Mutating a minibinder against a Paramecium LYR protein

A surface that mixes charged and oily side chains poses a chemical problem: a binder has to cover the nonpolar patches without cutting nearby charges off from water or a partner. The site studied here, on a Complex 1 LYR protein domain-containing protein from Paramecium, is such a surface, with lysines and arginines among aromatic and aliphatic residues.

Target sequence: MDKSVLKLYKSILRAGNQFKDYNFREYVIRRAKQDFRELKINPDLKTQVIDKYTKELEIVRRQTIVQNLYFQSNNNNIPEQKQCTV

Starting binder, 63 residues in three helices: SDEFESPEAEMERLFDEQDRLEREGNGKSAAEIRALDKIPDKAWEIMKKNPDIPFIIILKMVQ

Predicted structure:
């Protein structure tokens, strides 16, 4: 197992753990663990796993942005009428 | 001696730590957790085709 595989796995864990929704976070991390554990057993999977998780890393990072925008646009925070002056 | 950990050893430690967190956090067996993943699997596939919809919204749609 080489450093690039470890680096990718750690990046997936870091990105998944930044997501606040428990279901998404746990799902991403659990899938990654299973796939990288399988790669350790069968090195022939290396190209497939790296290709998959390079794409999934981008998806996870995108969802963090999307989720943050969703909560902001849903006005679950203070709207303009509750905005205090300074 | 070095405190350096090989990439393989570090990866095994990370696997073991995640196994422990899952066991302690869920209280469910691995088989029970995998059965629950059917719903997130469907939501994940929809999310990949609709990347601007938050996963939590898609998850509620498929339940």
């Amino acid at each position: 197992m080489d450093k690039s595989v470890l680096k990718l796995y750690k990046s997936i864990l870091r990105a998944g753990n930044q997501f606040k929704d428990y279901n998404f976070r746990e799902y991403v991390i659990r899938r990654a663990k299973q796939d990288f554990r399988e790669l350790k057993i069968n090195p022939d999977l290396k190209t497939q796993v790296i290709d998959k998780y390079t794409k999934e890393l981008e998806i996870v990072r995108r969802q963090t942005i999307v989720q943050n925008l969703y909560f902001q646009s849903n006005n679950n925070n203070i709207p303009e009428q509750k905005q205090c002056t300074v | 001696s070095d405190e350096f950990e090989s990439p393989e050893a570090e990866m095994e430690r990370l696997f073991d730590e995640q196994d422990r967190l899952e066991r302690e956090g869920n209280g469910k067996s691995a088989a029970e957790i995998r059965a629950l993943d059917k719903i997130p699997d469907k939501a994940w596939e929809i999310m990949k085709k609709n990347p601007d919809i938050p996963f939590i919204i898609i998850l509620k749609m498929v339940q």

All structures and binding effects described here were calculated, and only experiments could confirm them. Each trial mutated the best binder so far, called the parent, and was compared with it.

Trial 1 combined E10->D, N26->T and D41->E, and predicted affinity stayed about level. In the binder's first helix, the shorter D10 lost a salt bridge to target K10. In the second, E41 still touched target Y27 but no longer hydrogen bonded to it, while loop residue 26 gave up only faint contacts. New contacts elsewhere may have compensated. The parent was kept.

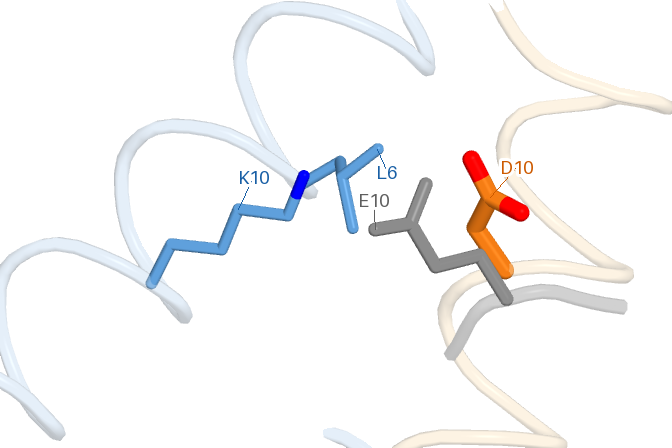
E10->D beside target L6 and K10, with the old side chain gray, the new one orange and target residues blue. Each close-up shows one of several predicted models, with close polar atoms joined by dashes; only those that persist from model to model count as bonds in the text.

In trial 2, R34->E and I57->L were predicted to be harmless, though without benefit. Binder position 34 had no lasting target contact with either charge, and in the third helix leucine rested against target Y70 as isoleucine had. Neither was adopted.

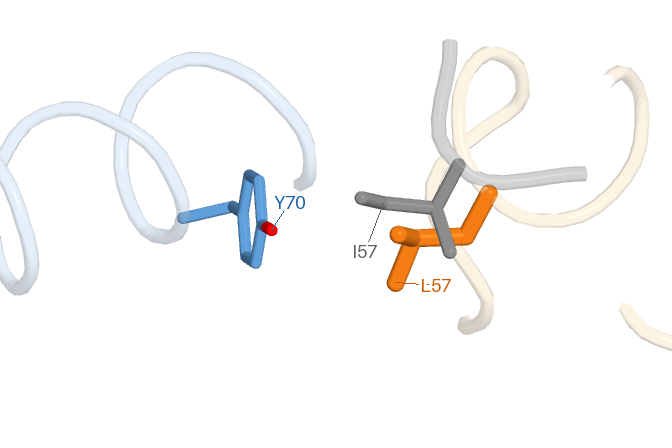
I57->L beside target Y70.

Predicted affinity fell in trial 3, with M11->V and F15->Y. In the parent, these first-helix residues shared a largely nonpolar patch around target Y9 and F36. The variant could not be placed reliably, so valine's shorter reach and tyrosine's added hydroxyl were only possible causes. The parent stayed.

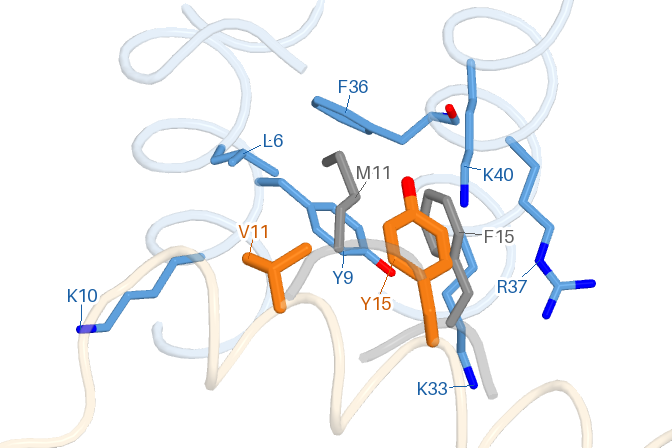
M11->V and F15->Y among target L6, Y9, K10, K33, F36, R37 and K40.

Trial 4, D19->Y with E22->W, was expected to reduce affinity and was set aside. Both first-helix acids had formed salt bridges with target K33, and D19 also with target R37. The variant's position was uncertain, but neutral rings probably served this basic patch less well.

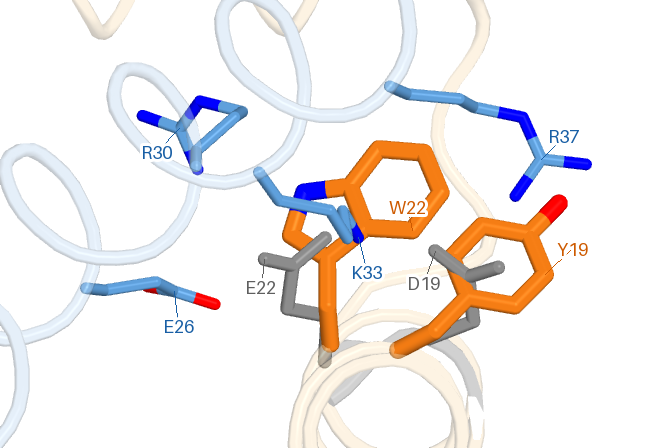
D19->Y and E22->W near target E26, R30, K33 and R37.

M11->Y and I33->E, in trial 5, were predicted to be harmful. Tyrosine lost methionine's contact with target F36, and glutamate in the second helix lost isoleucine's contact with target R30. Placing an acid near an arginine had not produced a salt bridge. Either loss could have mattered, and both mutations were dropped.

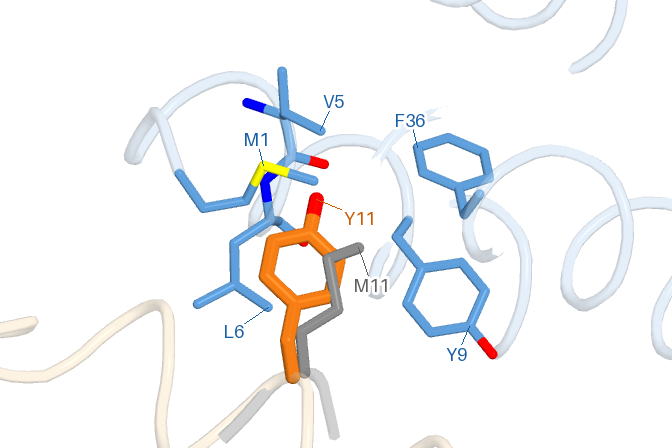
M11->Y among target M1, V5, L6, Y9 and F36.

Trial 6 introduced P7->K, W44->K and D52->Y, and predicted affinity fell steeply. Binder P7 had touched target L6, W44 had spanned a patch including target F24, Y27 and I59, and loop residue D52 had paired with target R62. No dependable structure emerged, although a charge facing that nonpolar patch was a plausible liability. The parent remained.

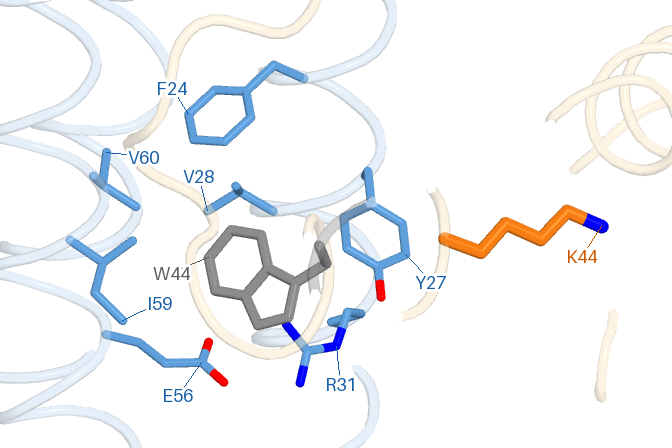
W44->K, with the variant laid onto the parent's pose, near target F24, Y27, V28, R31, E56, I59 and V60.

In trial 7, E12->M and D52->I lowered predicted affinity and were discarded. The salt bridges to target K40 and R62 disappeared, leaving only a glancing contact between binder I52 and target V66. Nonpolar side chains apparently offered too little in exchange for the charge pairs.

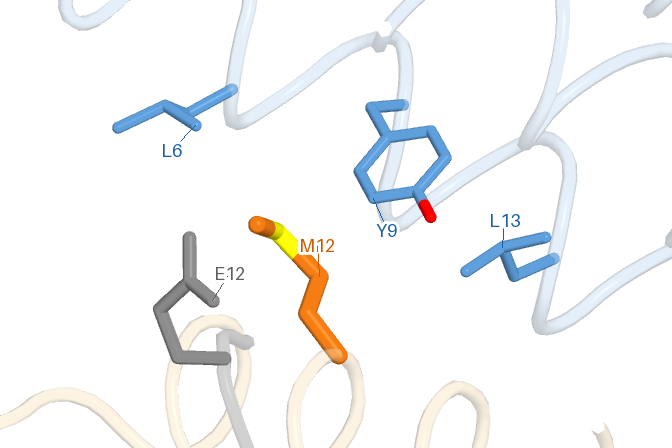
E12->M, with the old binder laid onto the new pose, shown with target L6, Y9 and L13.

D37->N and I58->A left predicted affinity essentially unchanged in trial 8. The amide in the second helix gave up a salt bridge to target R30, while binder position 58 had no stable target contact before or after. That bridge seemed dispensable here, but nothing was gained and the parent was retained.

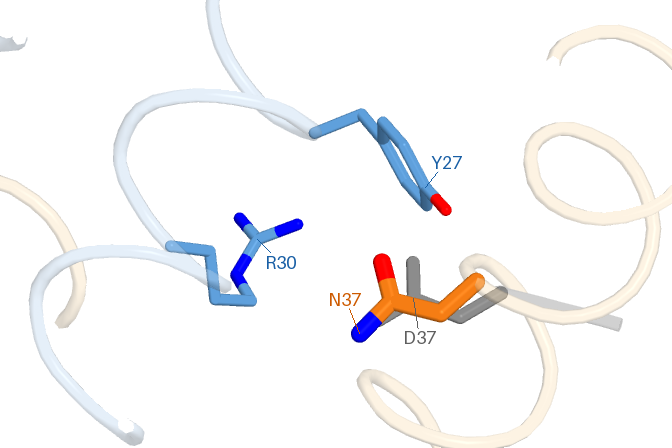
D37->N beside target Y27 and R30.

Trial 9 paired P40->H with D41->G, and predicted affinity rose. Proline had touched only target Y27, whereas histidine also reached N23 and F24. Glycine lost the hydrogen bond to target Y27. The broader contact, or relief from a proline within a helix, may have outweighed that loss. This variant became the parent.

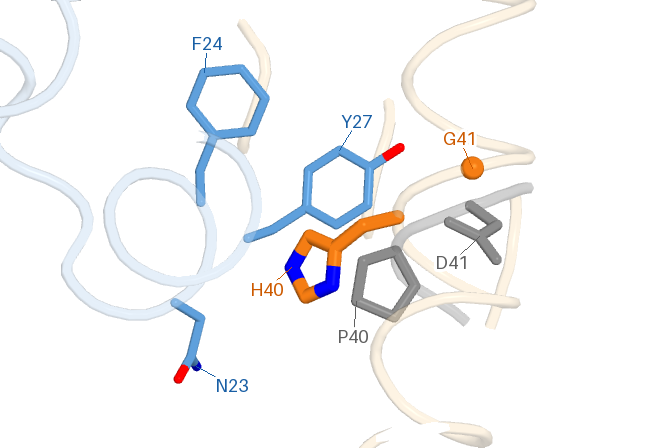
P40->H and D41->G beside target N23, F24 and Y27.

In trial 10, E8->A and G41->D were predicted to be helpful, and both were carried forward. Binder position 8 traded contact with target M1 for a light touch on K40. The restored aspartate regained its hydrogen bond to target Y27, suggesting that glycine had merely accompanied a useful mutation, although neither was tested alone.

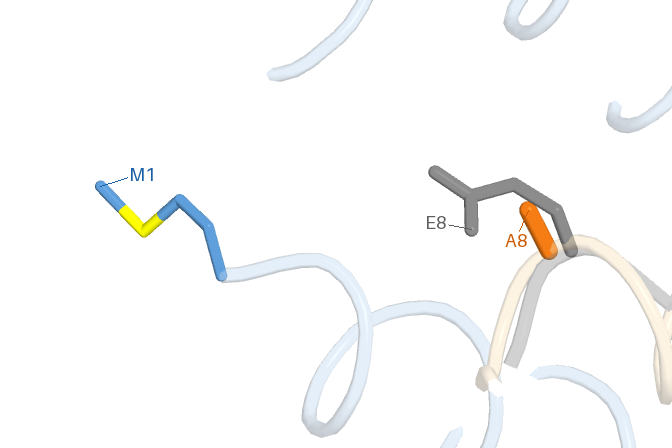
E8->A near target M1.

Trial 11 tested M11->Y with I57->F, a pair expected to reduce affinity. Y11 added hydrogen bonds to the backbone of target V5 and L6, and F57 still met target Y70. However, the backbone of binder F55 and I56 lost its hydrogen bonds to target Q67, perhaps because the larger ring shifted the third helix. The parent was kept.

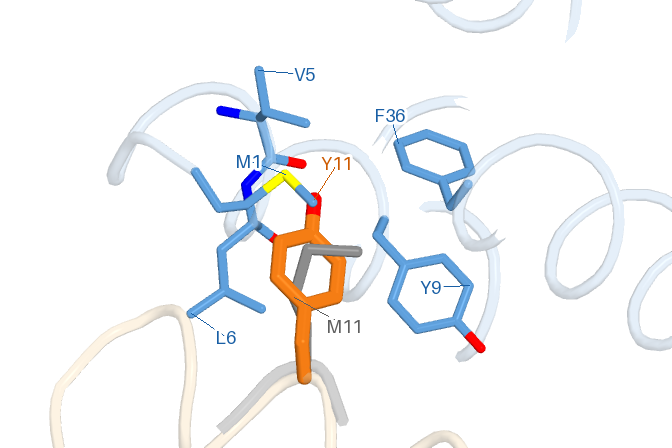
M11->Y with target M1, V5, L6, Y9 and F36.

With L21->R, K28->Y and A43->V, trial 12 raised predicted affinity and supplied the next parent. In the loop after the first helix, tyrosine kept lysine's hydrogen bond to target N23 and also lay against that residue, as a ring bearing a hydroxyl can. Binder V43 grazed target F24, and R21 had no consistent partner in this model. Their separate contributions were unresolved.

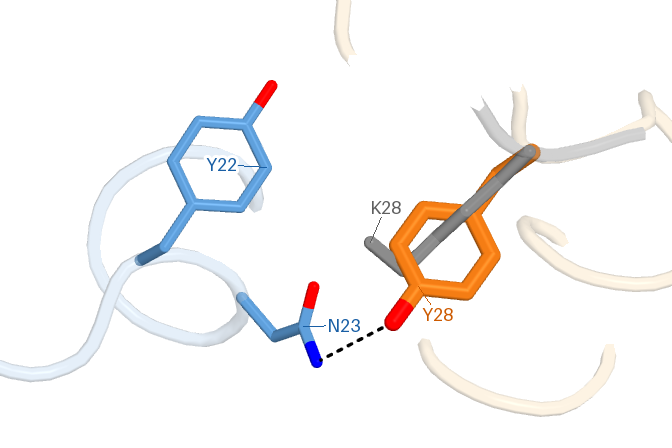
K28->Y beside target Y22 and N23.

Trial 13, W44->M with K48->H, was expected to enhance affinity. In the second helix, methionine retained target F24 and E56 but let go of I59 and V60, while histidine kept target I59 and added K55. The contacts did not fully explain the gain, though they suggested that position 44 did not need a large ring. Both mutations were adopted.

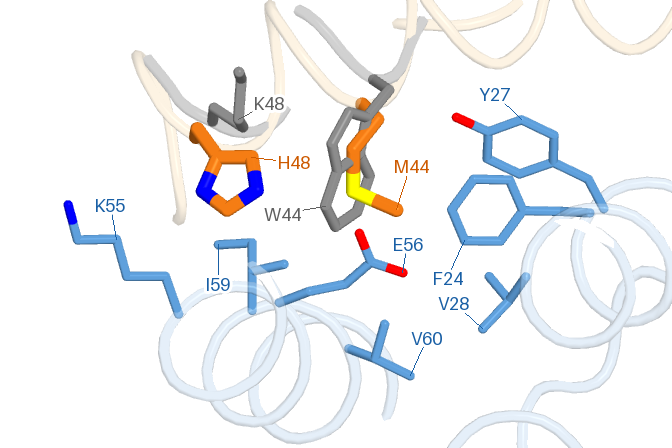
W44->M and K48->H among target F24, Y27, V28, K55, E56, I59 and V60.

Q18->E and M47->I were predicted to be harmful in trial 14 and were left behind. Despite its complementary charge, E18 in the first helix lost glutamine's contact with target K33. In the second, I47 lost target F24, possibly because a branched side chain could not reach as far as methionine.

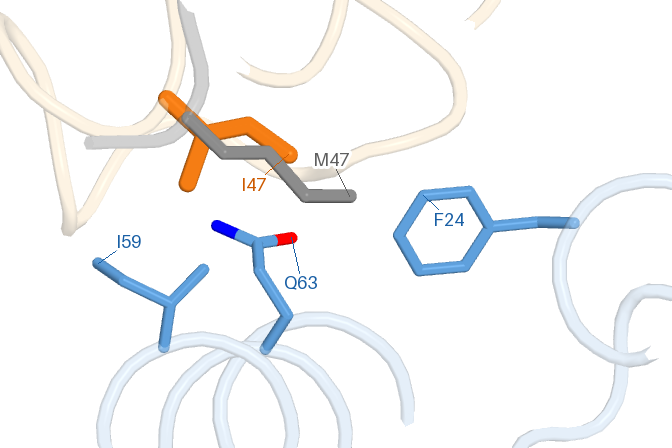
M47->I near target F24, I59 and Q63.

In trial 15, A8->L and D41->N sent predicted affinity sharply down. Leucine settled against target K40, but asparagine lost the hydrogen bond to target Y27 and this parent's salt bridge to target R31. Binder D37 also lost its bridge to target R30. Weakening this polar cluster may have been costly, but glycine at 41 had been tolerated earlier, so the setting or the leucine could have contributed. The parent stood.

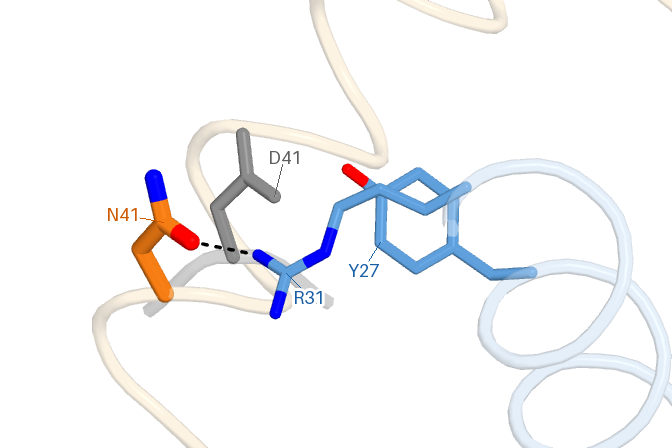
D41->N beside target Y27 and R31.

Trial 16 brought L14->W and I57->Y, which were expected to reduce affinity greatly. Tryptophan in the first helix added target L13 to its contacts with Y9 and K10, and tyrosine hydrogen bonded to target Y70. Yet the binder's backbone bonds to target Q67 vanished, as in the other variant with a ring at 57. Local gains seemed unable to repay that disturbance, and neither mutation was kept.

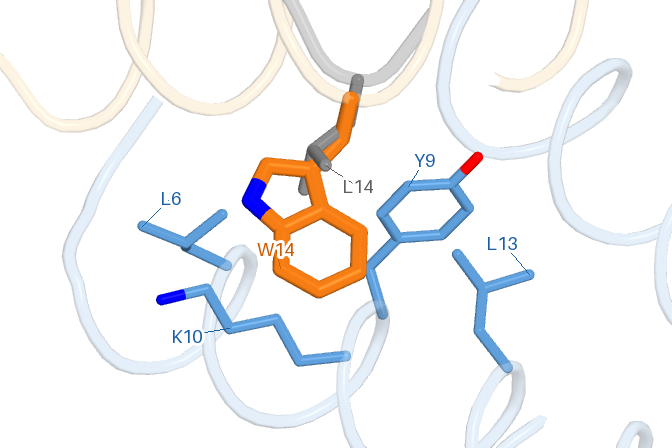
L14->W among target L6, Y9, K10 and L13.

D2->N, H48->K and I56->A were predicted to be very harmful in trial 17 and were rejected. Binder position 2 made no regular target contact, and lysine at 48 lost target K55. Alanine in the third helix lost both the contact with target Y70 and the backbone bond to Q67, suggesting that isoleucine had helped hold this segment in place.

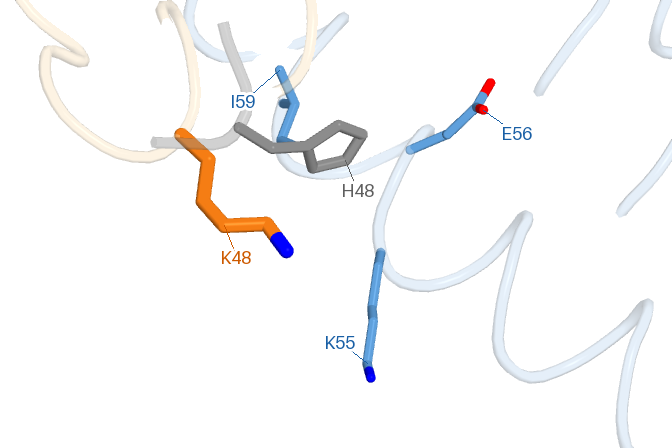
H48->K near target K55, E56 and I59.

The best design came from trial 13, with a confidently modelled interface and predicted affinity far above the start. It carried E8->A, L21->R, K28->Y, P40->H, A43->V, W44->M and K48->H.

Final sequence: SDEFESPAAEMERLFDEQDRREREGNGYSAAEIRALDKIHDKVMEIMHKNPDIPFIIILKMVQ

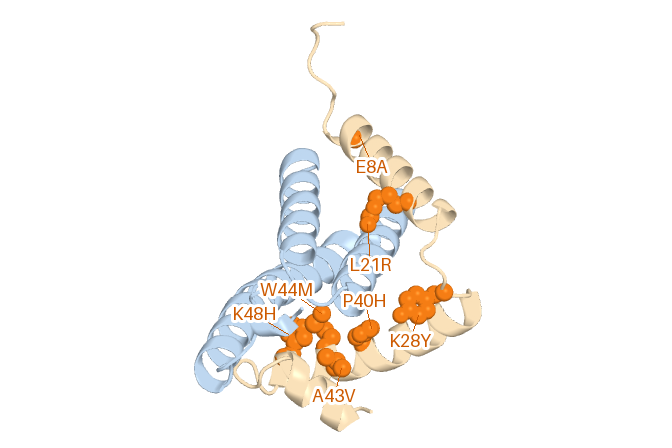
The whole final complex, with the target pale blue, the binder pale orange and side chains that differ from the start as orange spheres.

Because mutations came in groups, the preferences at single positions remained inferences. Along the binder's first helix, the predictions favored nonpolar M11, L14 and F15 around target Y9, with acids at 12, 19 and 22 facing target K40, R37 and K33. Binder R21 paired with target E26 in the final model, and D52 with target R62. Around target N23, F24 and Y27, they favored polar rings at binder positions 28 and 40, aspartate at 41 and flexible methionines at 44 and 47, with histidine at 48 reaching target K55 and I59.

In the third helix, the predictions favored substantial aliphatic side chains at 56 and 57 against target Y70, with the binder's backbone hydrogen bonded to target Q63 and Q67. They disfavored combinations that put aromatic rings at binder positions 11, 14 or 57, lysine at 44 or alanine at 56, or that exchanged paired acids for hydrophobic residues.